# Refining a minibinder against a sugar-phosphate isomerase

The target was an RpiB/LacA/LacB family sugar-phosphate isomerase from Bacillota.

Target sequence: MEKIKVALGCDHIGFELKEQLKRYLIDEKNADVVIDPITSVTLGKGSFIKTAEIICKGIQHDVCRLGFFICGTGLGFCTVANTYWGIRAAHASDPYTSQRARKSLNAQILCLGSRVLSLEYCKMIVDAFYDEPFDWSRESSVANLKLMEEAQHKRAPKPADIAWSMGFYPD

Starting binder: DNDEIARKLIKLLEDAVSSDDPDDKTIKSIVELLIGLGIDSEKFQEIVRILIGSDKYDIITYFIDESRKKRRK

Structure prediction before any mutation:
Amino acid sequence: MEKIKVALGCDHIGFELKEQLKRYLIDEKNADVVIDPITSVTLGKGSFIKTAEIICKGIQHDVCRLGFFICGTGLGFCTVANTYWGIRAAHASDPYTSQRARKSLNAQILCLGSRVLSLEYCKMIVDAFYDEPFDWSRESSVANLKLMEEAQHKRAPKPADIAWSMGFYPD
Amino acid sequence: DNDEIARKLIKLLEDAVSSDDPDDKTIKSIVELLIGLGIDSEKFQEIVRILIGSDKYDIITYFIDESRKKRRK
Repeated sequence: MEKIKVALGCDHIGFELKEQLKRYLIDEKNADVVIDPITSVTLGKGSFIKTAEIICKGIQHDVCRLGFFICGTGLGFCTVANTYWGIRAAHASDPYTSQRARKSLNAQILCLGSRVLSLEYCKMIVDAFYDEPFDWSRESSVANLKLMEEAQHKRAPKPADIAWSMGFYPD
Repeated sequence: DNDEIARKLIKLLEDAVSSDDPDDKTIKSIVELLIGLGIDSEKFQEIVRILIGSDKYDIITYFIDESRKKRRK
């Protein structure tokens, strides 16, 4: 069976768990980890925005098929990744949500919180994501993907006259 | 030595992708030299960062695939 090409990322908080999951993916899931830009805790202290660019571009251009990002809560990367065209990132704290991210939404990136989850539970969540194909036979799921793609094509870049940043308007 | 040569080649790669008119032929030639030289995992990821950051997706796919072939030998 052909190995799935995978991207991994983390911040410094998630580095140890990311390394443990990397080993798990390689040894137990036979993954081919081709993108793993954070090779030290020190690199993990840099901005996750640059890591998001690398992983999202890797998926957009078929350098890899799946991504996993580990930080304290799993939320920041998920938020920024979903701003990339055609990228669907999912935050999950349980195996069912993780499975549905793949099965129903064809999500490409799983985001995990190392302050929230133990290694053994992360393995279950990763398995549910890694092993689950998108269900092309479910008409509602296919229709939603088409509508999401149509909506994305219609969207312009953020209008310059909207003056909010980081979720807050300036006074 | 090979580590010093690899570092020089990575700097040449970085300069080549950053030029005003990047030449994919030159970039691919540098990548081929890096594959032939052999590099550790940290340098591998540095090359991946440089190539993706500069939108060189065909070259990064080539780099990954050819590096895998060399390790099989």

All structures and binding effects described here were predicted by computer, not measured in a laboratory.

## The contact face of binder helices 3 and 4

With V48F and R68N, the first candidate was predicted to bind worse than the starting design. Binder Val48 had only grazed target Val34 and Ile35, whereas Arg68 had formed a salt bridge with target Asp32 and a hydrogen bond to the Val33 backbone. Asparagine lacks that charge and reach, but no reliable pose emerged to test this explanation.

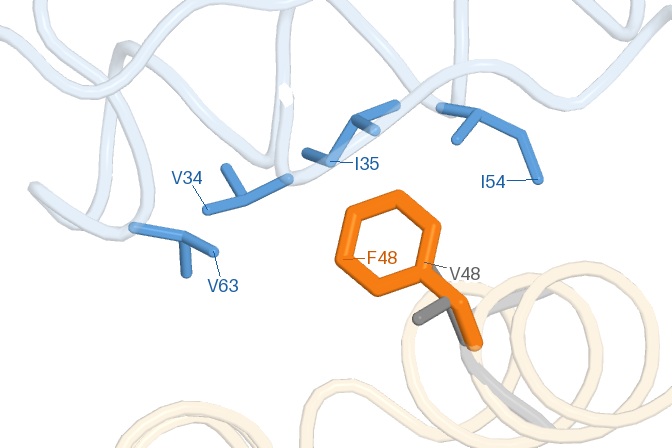
V48F overlaid on the earlier pose near target Val34, Ile35, Ile54 and Val63, with the old side chain gray, the new orange and target residues blue. Here and below, any dashes link polar atoms that lie close in one sampled model; the text goes by what most predictions agree on, which may be fewer bonds.

Next came I52A with S67K, and modelled binding dropped sharply. Binder Ile52 had rested against target Ile35, Ile54 and Lys57, while Ser67 had no lasting contact. The candidate could not be placed reliably, and neither swap could be blamed alone.

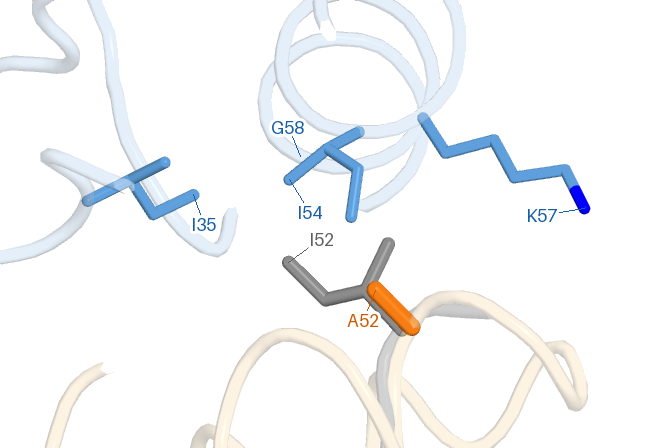
I52A overlaid on the earlier pose near target Ile35, Ile54 and Lys57.

Per the model, D55N with Y57H probably impaired recognition severely. Binder Asp55 had paired with target Lys57, and the binder's Tyr57 ring had lain against that lysine and target His61. Losing a charge and shrinking the ring may both have mattered, though the new pose was uncertain.

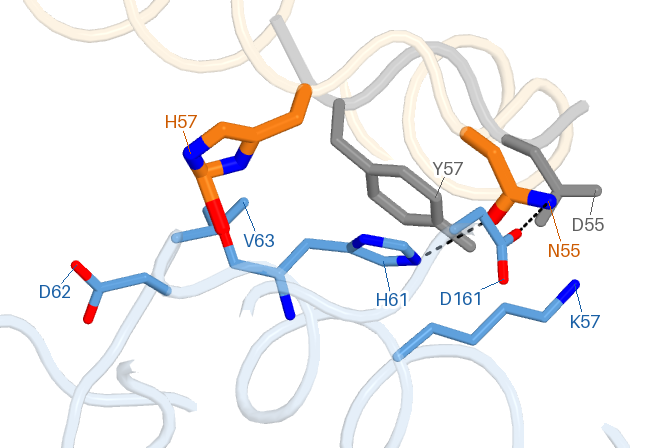
Y57H and D55N near target Lys57, His61 and Val63.

According to the prediction, the I52A and D55S candidate bound far worse than the current lead, still the starting design. Both binder positions had touched target Lys57, and serine cannot form aspartate's salt bridge. Again, no dependable pose was found.

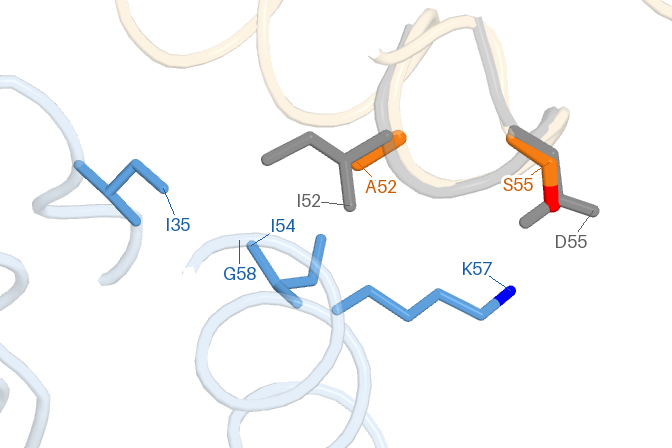
I52A and D55S overlaid on the earlier pose near target Ile35, Ile54 and Lys57.

F44Y with Y57Q appeared to impair predicted binding greatly. Binder Phe44 had only brushed target Val34, so losing the ring that covered target Lys57 and His61 was the more obvious suspect. With the pose unresolved, this remained an inference.

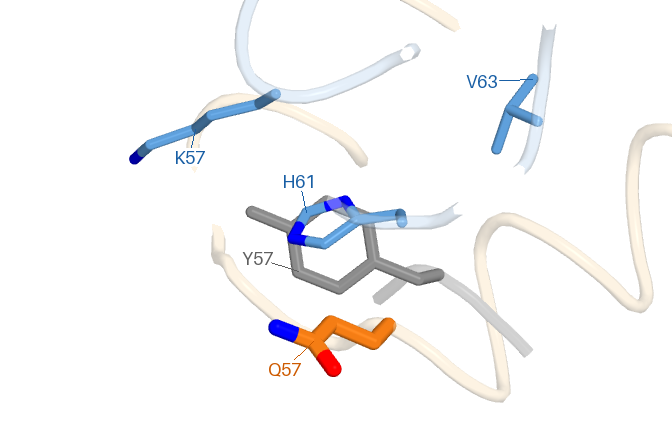
Y57Q near target Lys57, His61 and Val63.

Given D55E and R68Y, the binder was expected to bind worse. Glutamate retained the charge that had faced target Lys57, but tyrosine could not replace arginine's salt bridge to target Asp32. That may explain the loss, although the binding arrangement was unclear.

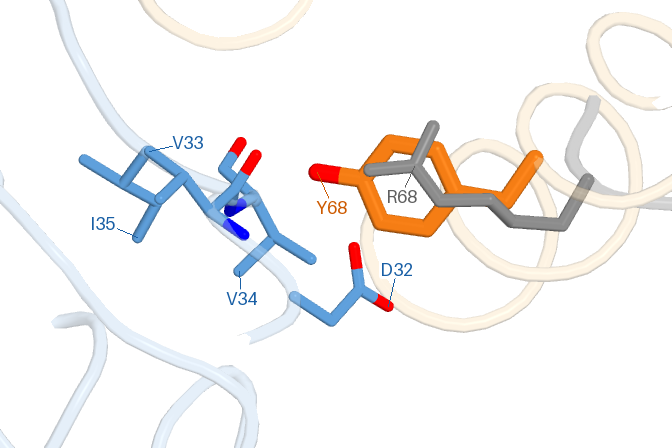
R68Y overlaid on the earlier pose near target Asp32, Val33 and Val34.

S41D and Y57W were tried together, and modelled binding rose sharply. Binder Asp41 just reached target Lys22, where serine had made no lasting contact. Binder Trp57 lay on target Lys57 and His61 as tyrosine had, and its broader ring plausibly covered them better. Nearby packing also shifted, with binder Ile64 moving from target Val34 to Val63. Neither swap was isolated, and both were carried into the new lead.

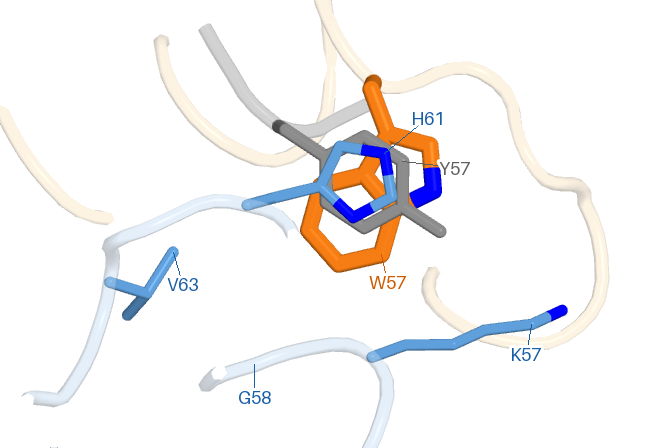
Y57W near target Lys57, Gly58, His61 and Val63.

## Helix 3 and the target surface from Val34 to Ile54

Per the model, Q45A with I52W probably damaged recognition badly. Binder Gln45 had hydrogen-bonded to the backbone of target Val34 and Asp36 while nestling against Ile35, Asp36 and Thr39. Alanine made no such bonds and only skimmed the loop. Binder Trp52 reached target Ile35, Ile54 and Val63 and bonded to the Ile54 backbone, apparently without compensating.

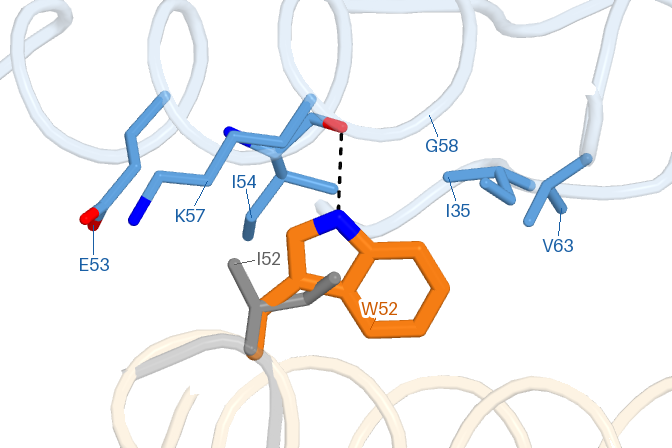
I52W near target Ile35, Ile54 and Val63.

The prediction put the candidate carrying D15E, G53E and E66Q far below the current lead. Binder positions 15 and 66 stayed clear of the target, while the new Glu53 turned glycine's faint contact with target Lys50 into a salt bridge. Binder Arg49 lost its packing against target Pro37, but the contacts did not explain so large a drop.

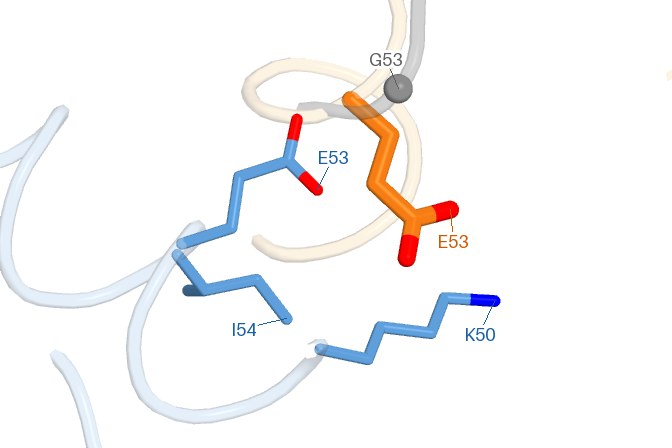
G53E near target Lys50, Glu53 and Ile54.

G38E, R49V and D55E together appeared to have little effect on predicted binding. Binder Arg49 had bonded to the target's Pro37 backbone and touched Pro37, Leu43 and Ile54; valine kept only Ile54. Binder Glu55 still paired with target Lys57 but approached the like-charged Asp161, and position 38 made no contact. A new salt bridge from binder Asp41 to target Lys22 may have offset the losses. The lead was unchanged.

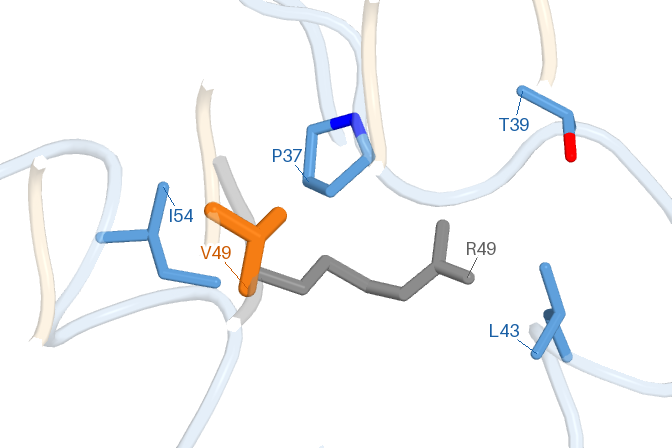
R49V near target Pro37, Leu43 and Ile54.

## Helix 4 and its neighbours on helix 3

With T61K, R68K and R72A, the binder was predicted to bind far worse. Where threonine had grazed target Val63, binder Lys61 packed against it and bonded to the target's His61 backbone. Binder Lys68 kept the salt bridge to target Asp32 but lost arginine's contact with Val34, and position 72 touched nothing. Binder Gln45 also lost its bond to the target's Val34 backbone, so a loosened hold on that loop was a possible cause.

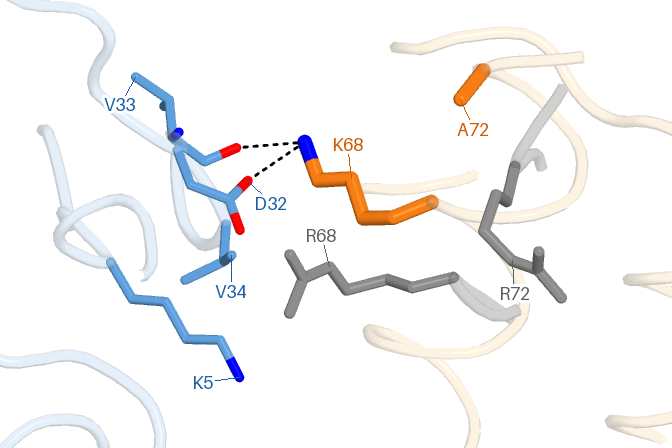
R68K and R72A near target Lys5, Asp32, Val33 and Val34.

The next candidate combined D1G, R49V and T61K, and modelled binding rose. Binder position 1 stayed off the interface. Val49 gave up arginine's hydrogen bond but fitted against the nonpolar target residues Pro37 and Ile54, while binder Lys61 again reached the target's His61 backbone. Binder Asp41 paired with target Lys22, and Trp57 extended onto target Val63. The gain may have come from adding these contacts with binder Arg68 intact. All three swaps joined the lead.

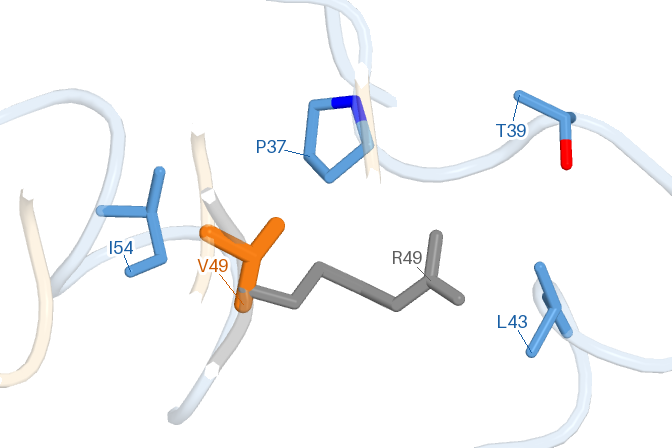
R49V near target Pro37, Thr39, Leu43 and Ile54.

Per the model, I60Y with R68Y probably weakened recognition greatly. Binder Tyr60 met target Val63 as isoleucine had, but Tyr68 scarcely reached target Asp32, losing both the salt bridge and the bond to the Val33 backbone. Binder Asp41, Gln45 and Lys61 each lost a polar contact too, suggesting a disturbance across the interface.

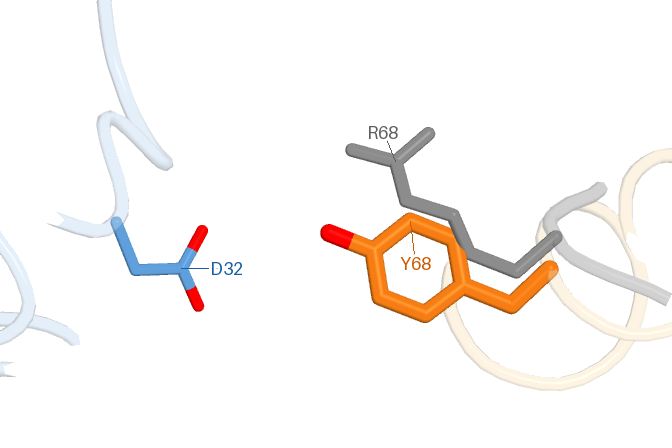
R68Y near target Asp32, with the old binder overlaid on the new pose.

According to the prediction, the I52A and G53E candidate bound better than the current lead. Binder Ala52 kept target Ile54 but let go of Ile35, and the binder's Glu53 only brushed target Lys50. Meanwhile, binder Trp57 gained target Ile54 and Gly58, and binder Lys61 gained Val63. Alanine may have left room for the tryptophan to settle closer. Both swaps had appeared in unsuccessful candidates, so their value seemed to depend on context. Both were carried forward.

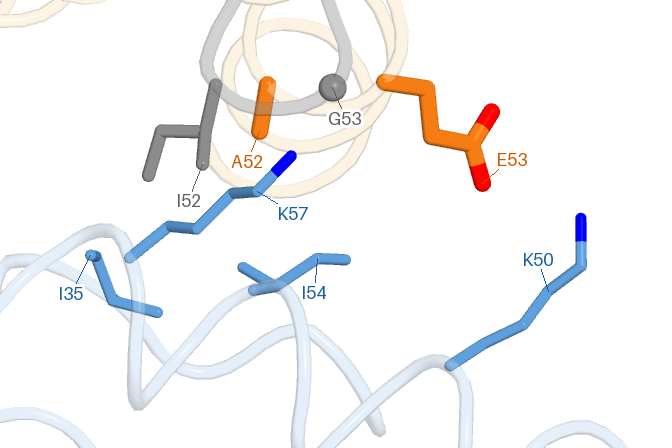
I52A and G53E near target Ile35, Lys50, Ile54 and Lys57.

Q45A with K61M appeared to reduce predicted binding steeply. Binder Ala45 lost glutamine's bonds to the backbone of target Val34 and Asp36. Binder Met61 still touched target Val63 but could not bond to the His61 backbone, and binder Arg68 lost its bond to target Val33. Stripping away so many backbone hydrogen bonds was the likely cause.

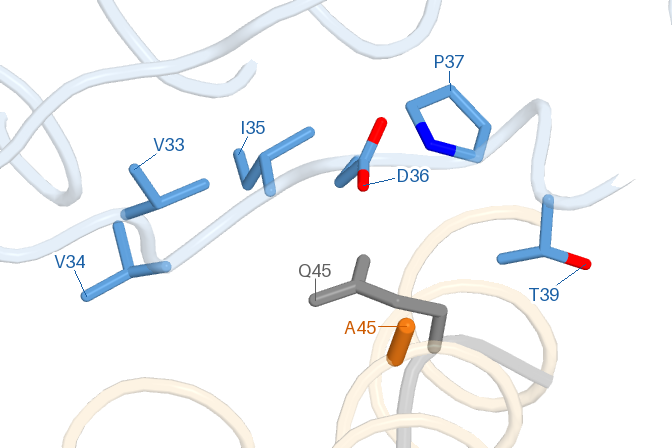
Q45A near target Val34, Ile35, Asp36 and Thr39.

## Helix 1 and the interface edge

With L12E and I59V, the binder was expected to bind about equally well. Neither binder position made lasting contact with the target before or after, which fitted the neutral result. The swaps were not kept.

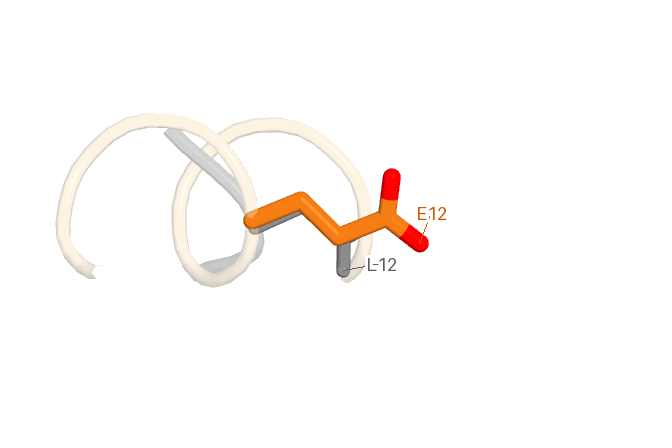
L12E, with no target residue close enough to be drawn.

K8R, K11A and D55E were tried together, and modelled binding held roughly steady. Binder positions 8 and 11 stayed away from the target. Binder Glu55 preserved the salt bridge to target Lys57 but came near the target's acidic Glu53 and Asp161, while binder Trp57 lost target Ile54. The longer acid offered no evident advantage, and the lead stood.

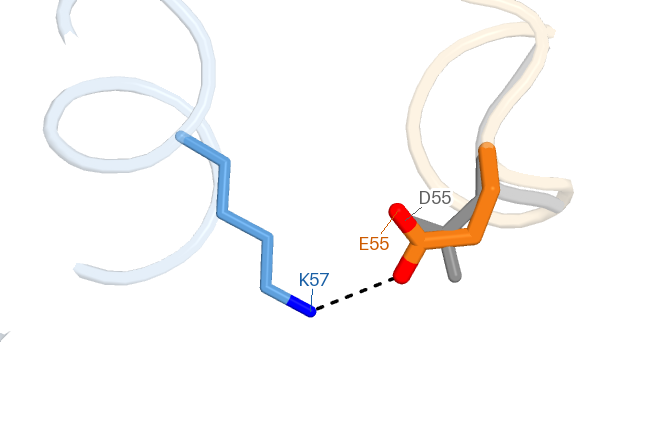
D55E near target Lys57.

## What the target wants from a binder

The best design carried D1G, S41D, R49V, I52A, G53E, Y57W and T61K. It had a confidently modelled interface and was predicted to bind far better than the start.

Final binder: GNDEIARKLIKLLEDAVSSDDPDDKTIKSIVELLIGLGIDDEKFQEIVVILAESDKWDIIKYFIDESRKKRRK

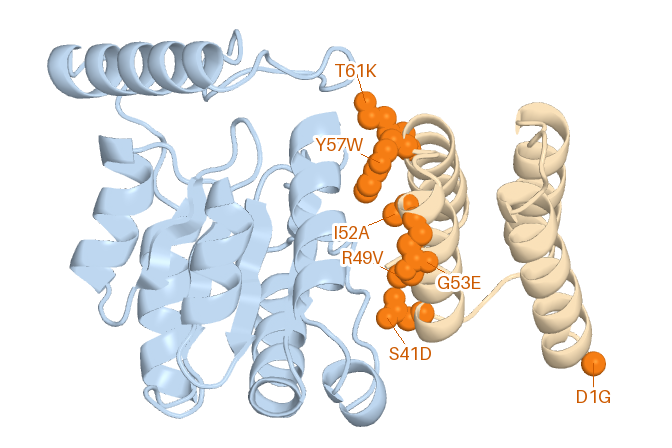
The final complex, with the target pale blue, the binder pale orange and side chains that differ from the start as orange spheres.

The predictions favored a nonpolar centre held by polar anchors. A large aromatic residue, binder Trp57, covered target Ile54, Lys57, Gly58, His61 and Val63. Around it, compact Val49 and Ala52 met target Ile54, while binder Ile60 and Ile64 met target Val63 and Val34, respectively.

The anchors were long polar side chains able to reach the target's backbone: Gln45 to Val34 and Asp36, Lys61 to His61, and Arg68 to Val33. Binder Arg68 also paired with target Asp32, and binder Asp41, Asp55 and Asp65 matched target Lys22, Lys57 and Lys5, respectively. Glutamate seemed tolerable at binder position 55.

The predictions disfavored candidates that replaced binder Gln45 or Arg68, shrank the ring at position 57 or removed the charge at 55. Because swaps always came in groups, these preferences are inferences. An extra salt bridge or bulkier side chain did not by itself signal better predicted binding.